# Side-chain changes in a minibinder against a FeoA-like protein

The target was a bacterial ferrous iron transporter FeoA-like domain-containing protein.

Target sequence: MDLSKVKVGKTVIIKKINLKGTLKRKFMDMGILEGEMVTLEKIAPMGDPLEVTIKNYKLSLRKNEASLIEVEEVQ

Starting binder sequence: MSLFVFVEGDIVYVIIEDNGKKTTYKIPLKELEGKEVVIDTDSKAEGVPRIFFDEEHGIDVFVNLDKDGKLKVRYKKV

All structures and binding outcomes here came from computation rather than from experimental measurement.

## Step 1: F53->R

The mutation F53->R scored far below the parent, the best design so far, which here was the starting sequence. In strand 5 of the binder, F53 had nestled against target L23, K26, M30 and L59. With arginine, the binder could not be placed reliably. This largely nonpolar patch probably suited an aromatic ring much better than a charged group that is costly to remove from water.

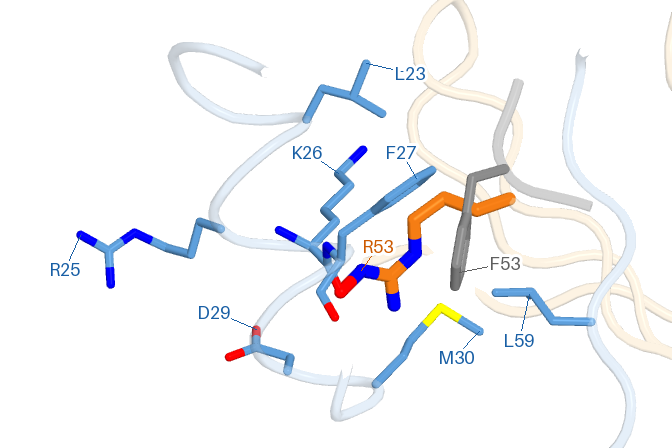
F53->R, with the old side chain in gray, the new one in orange and target residues, including L23, K26, M30 and L59, in blue. Throughout, dashed lines are the polar contacts of just the one model drawn; the text follows the consensus of the predictions, so the two can differ.

## Step 2: E46->K

With E46->K, the design scored about level with the parent, which was retained. Neither side chain at this binder loop position made a consistent target contact, which may explain why reversing the charge mattered so little. Elsewhere, binder K22 came to rest against target P45.

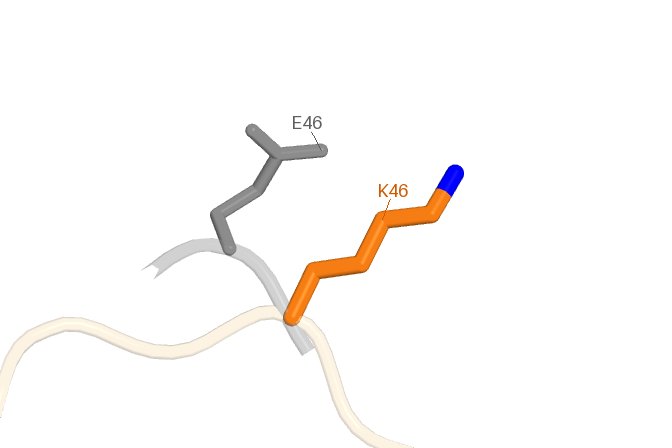
E46->K, with no target residue near enough to be shown.

## Step 3: E55->W

E55->W scored below the parent and was dropped. From a binder loop, E55 had formed a hydrogen bond to the backbone of target T22, whereas the tryptophan variant had no dependable bound arrangement. The bulky ring may have been hard to accommodate there.

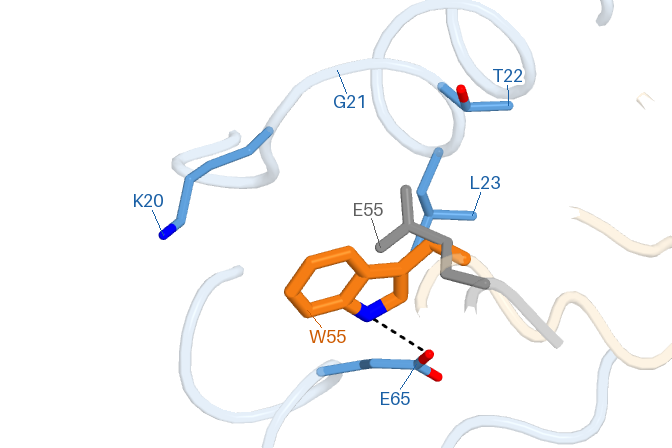
E55->W beside target K20, G21, T22, L23 and E65.

## Step 4: E55->T

At the same position, E55->T scored above the parent and was carried forward. Threonine gave up the hydrogen bond to target T22 and only grazed target L23. A small neutral side chain may have fitted more easily, but these contacts did not explain the gain.

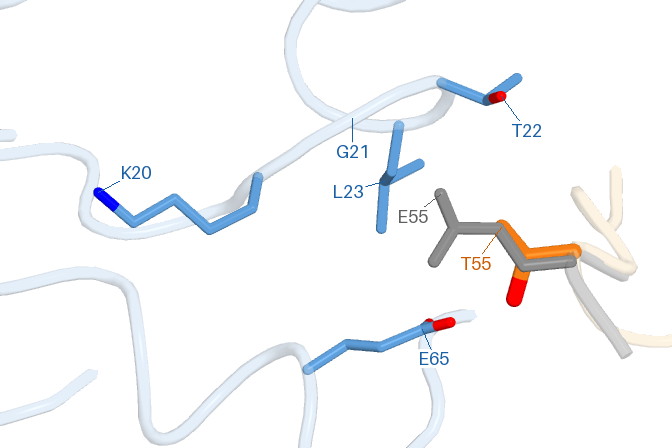
E55->T near target K20, G21, T22, L23 and E65.

## Step 5: R50->V

The R50->V variant scored above the parent and replaced it. Binder R50, in strand 5, had formed a salt bridge with target E51 in the starting design, but in the current parent it only leaned on target K58. Valine preserved that contact. Its preference for strands, and the removal of a positive charge beside a lysine, could both have helped.

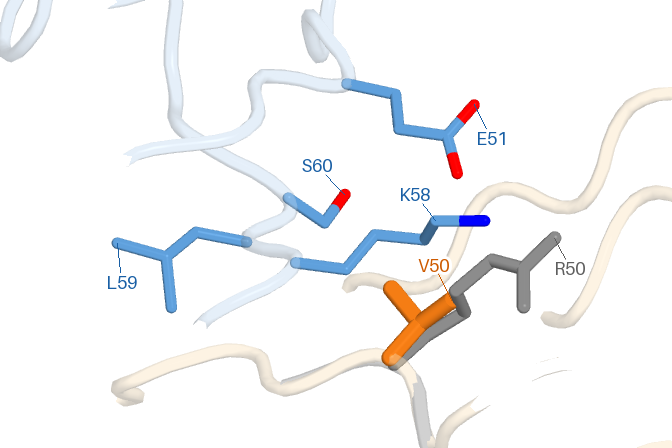
R50->V with target E51, K58, L59 and S60.

## Step 6: E8->L

E8->L scored below the parent, so glutamate stayed. In binder strand 1, E8 had made a salt bridge with target R62. Leucine found no lasting contact, and binder F6 also lost its packing against that arginine. The result suggested that a complementary charge was useful here.

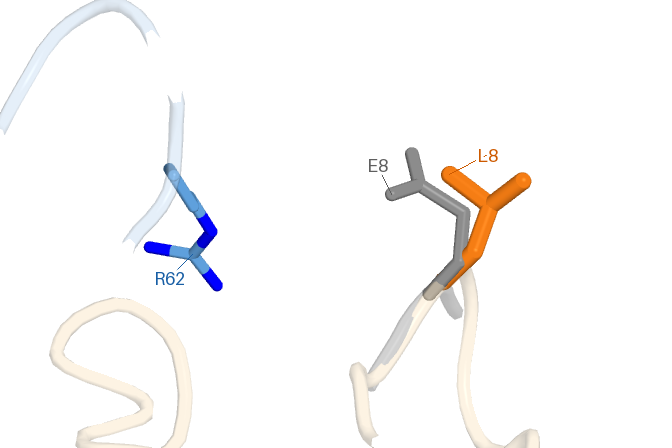
E8->L and target R62.

## Step 7: V5->P

After V5->P, the design scored above the parent and took its place. Proline retained the backbone hydrogen bond from binder strand 1 to target S60 and added packing against that serine. Meanwhile, binder K22 replaced binder E17 as a contact for target P45. Proline lacks a backbone NH and often disrupts strands, but its carbonyl can still accept a hydrogen bond, and here its ring plausibly improved the fit.

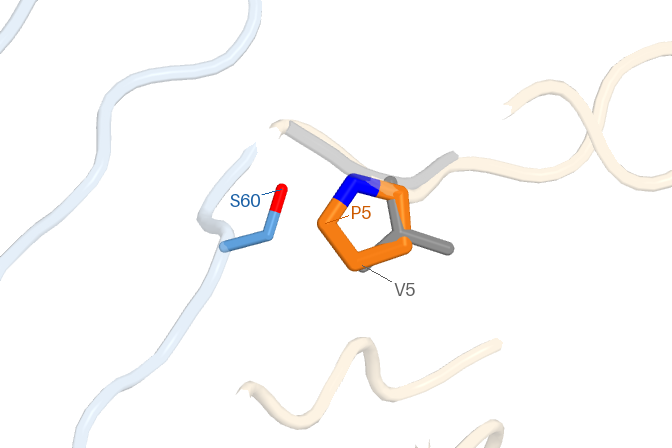
V5->P next to target S60.

## Step 8: T55->E

The reversal T55->E scored roughly even with the parent, and threonine remained. Where binder T55 had brushed target L23, glutamate restored the hydrogen bond to the backbone of target T22 and also lay against that residue. Threonine's earlier advantage therefore seemed to depend on the rest of the binder, and the hydrogen bond brought no evident net benefit.

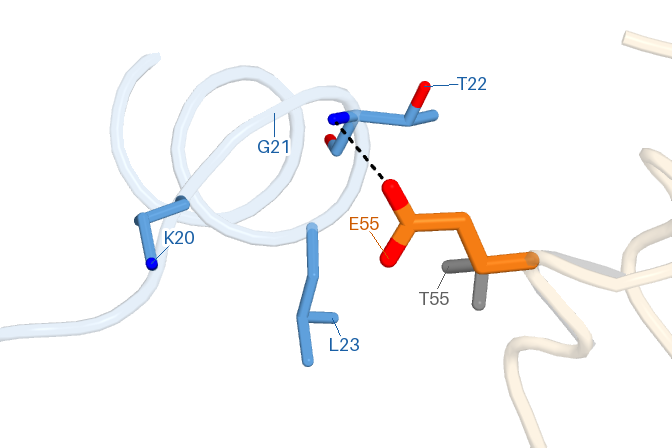
T55->E alongside target K20, G21, T22 and L23.

## Step 9: V7->W

V7->W scored far below the parent and was discarded. In binder strand 1, tryptophan maintained the backbone hydrogen bond to target R62 and added packing against it, while binder T55 gained contact with target T22. However, binder F4, F6 and K22 lost their respective contacts with target E51, R62 and P45. The large ring probably made room for itself by shifting the wider interface.

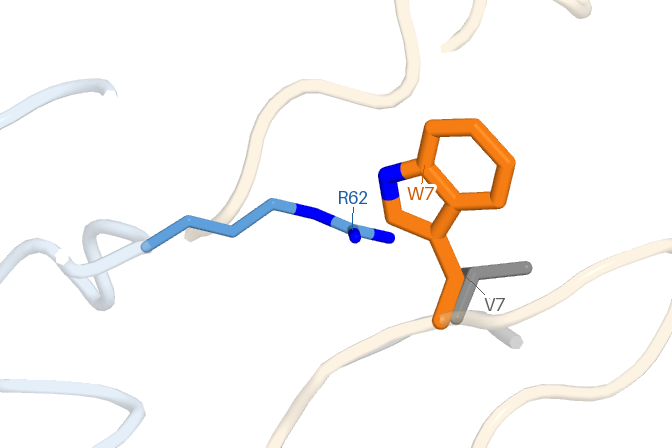
V7->W beside target R62.

## Step 10: S2->Q

The design carrying S2->Q scored far below the parent and was not kept. Binder S2, in strand 1, had rested against target K42. Glutamine left the binder's placement uncertain, so there were no trustworthy new contacts to explain so large a drop.

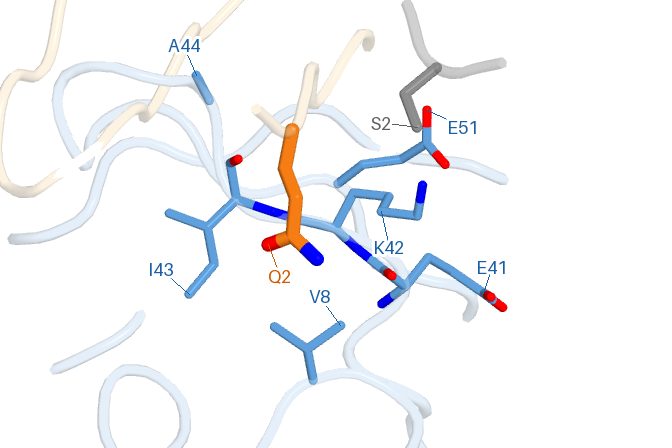
S2->Q, overlaid on the parent's pose, with target residues including E41, K42 and E51.

## Step 11: F52->Q

F52->Q scored far below the parent, and phenylalanine stayed. From binder strand 5, F52 had lain against target S60 and R62; with glutamine, no convincing complex emerged. An aromatic ring offers a broad, rigid surface to an arginine side chain, and a flexible amide was probably a poor substitute.

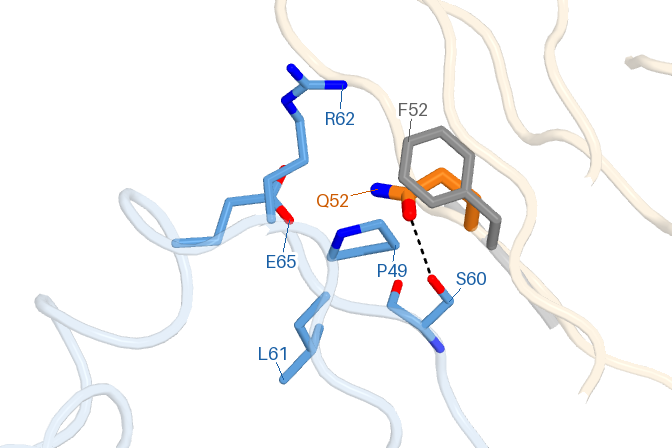
F52->Q among target P49, S60, L61, R62 and E65.

## Step 12: P5->N

With P5->N, the binder scored below the parent, so proline was retained. Asparagine held the backbone hydrogen bond to target S60 but lost the packing against it, although binder F4 gained contact with target L50. Valine, proline and asparagine all made the hydrogen bond, which pointed to packing or rigidity as proline's advantage.

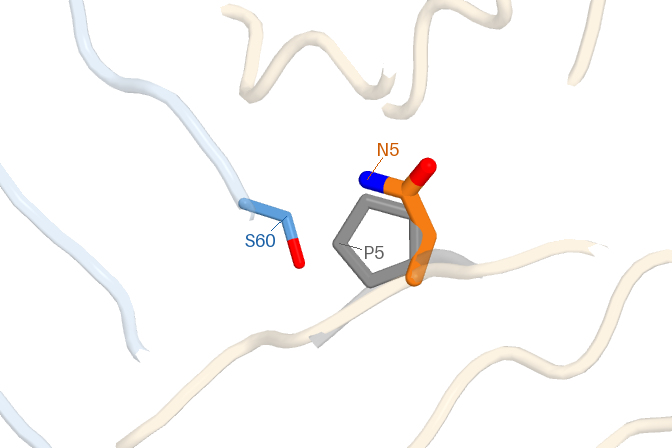
P5->N next to target S60.

## Step 13: S2->Y

S2->Y scored above the parent and was adopted. Serine had touched only target K42, whereas tyrosine spread across target E41, K42 and E51. Elsewhere, binder F4 reached target L50, binder I15 met target P45, and binder E17 formed a salt bridge with target K42. Long charged side chains have nonpolar stems, and covering these with a ring may have seated this part of the binder more closely.

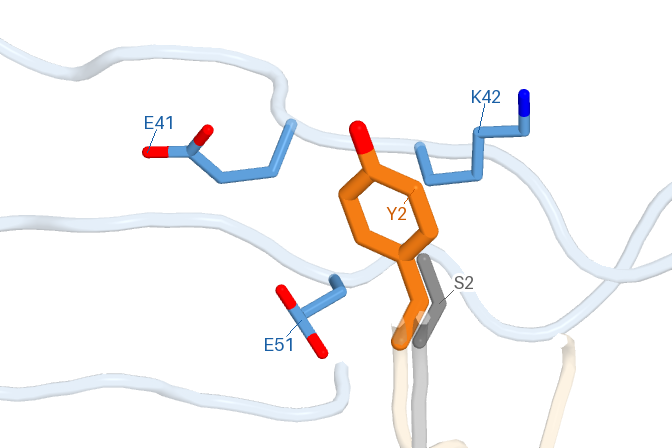
S2->Y with target E41, K42 and E51.

## Step 14: Y2->L

The Y2->L variant scored far below the parent and was set aside. Leucine touched target K42 but no longer E41 or E51. Binder F4 also parted from target P49 and L50, and binder I15 from target P45. Together with the glutamine result, this suggested that neither length nor hydrophobicity was enough, and that tyrosine's flat ring, perhaps with its hydroxyl, mattered.

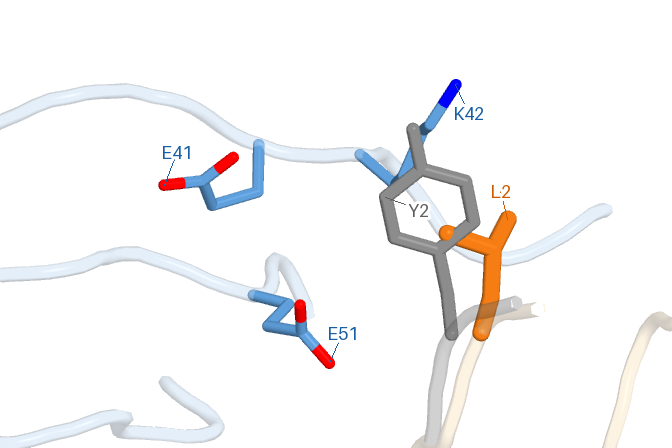
Y2->L with target E41, K42 and E51.

## Step 15: F52->Y

F52->Y scored on a par with the parent, which stayed unchanged. Tyrosine covered target S60 and R62 as phenylalanine had, although binder V7 lost its backbone hydrogen bond to target R62. Set against the glutamine variant, this implied that the ring was the useful feature and that an added hydroxyl was tolerated.

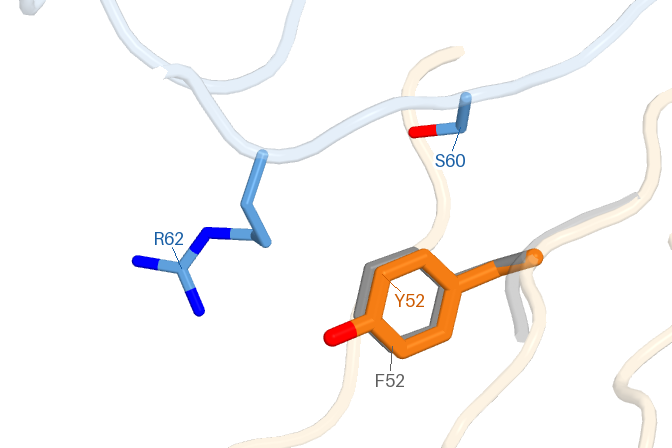
F52->Y beside target S60 and R62.

## Step 16: K22->Y

With K22->Y, the design scored above the parent and succeeded it. Both side chains reached from binder strand 3 to target P45, while binder E17 exchanged its salt bridge with target K42 for simple packing. Aromatic rings often stack well on proline, so the gain may have reflected a better contact with the same partner.

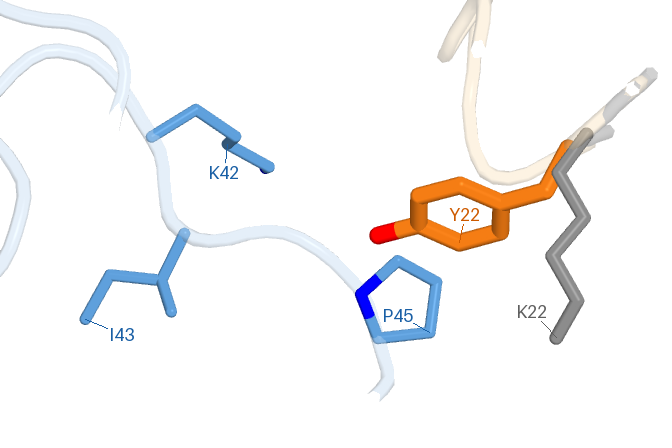
K22->Y near target K42, I43 and P45.

## Step 17: E17->W

E17->W scored about the same as the parent and was not carried forward. In binder strand 2, glutamate and tryptophan each rested against target K42. That such different residues fared alike suggested little chemical preference at this position.

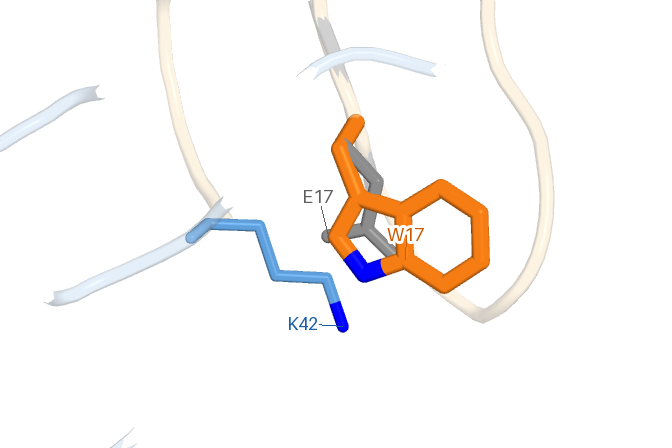
E17->W beside target K42.

## The best design and what the target favored

The best design came from step 16 and carried S2->Y + V5->P + K22->Y + R50->V + E55->T. It scored far above the starting design, and its interface was predicted with confidence.

Final binder sequence: MYLFPFVEGDIVYVIIEDNGKYTTYKIPLKELEGKEVVIDTDSKAEGVPVIFFDTEHGIDVFVNLDKDGKLKVRYKKV

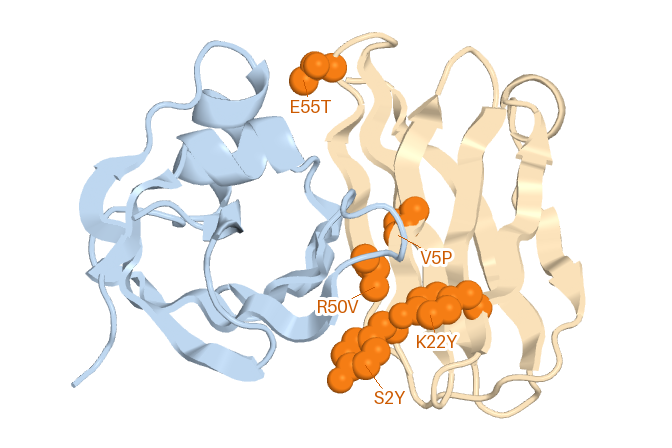
The whole final complex, with the target in pale blue, the binder in pale orange and the side chains that differ from the start as orange spheres.

Binder strands 1 and 5 carried most of the modelled interface. Backbone hydrogen bonds joined binder L3 to target E51, binder P5 to target S60, and binder I51 to target K58 and S60. Binder F4 covered a broad patch that included target I43 and P49, and binder D60 formed a salt bridge with target K26, though neither binder residue was varied.

The predictions favored aromatic side chains at several binder positions: Y2 across target E41, K42 and E51; Y22 on target P45; phenylalanine or tyrosine at 52 against target S60 and R62; and F53 in the patch around target L23, F27, M30 and L59. They also favored compact residues at binder P5, V7 and V50, and an acidic binder E8 opposite target R62. Binder position 55 accepted threonine or, in a later background, glutamate about equally well, while positions 17 and 46 were indifferent to the mutations tried.

On the binder, the predictions argued against arginine at 53, glutamine at 52, glutamine or leucine at 2 and tryptophan at 7, and less strongly against asparagine at 5, leucine at 8 and tryptophan at 55.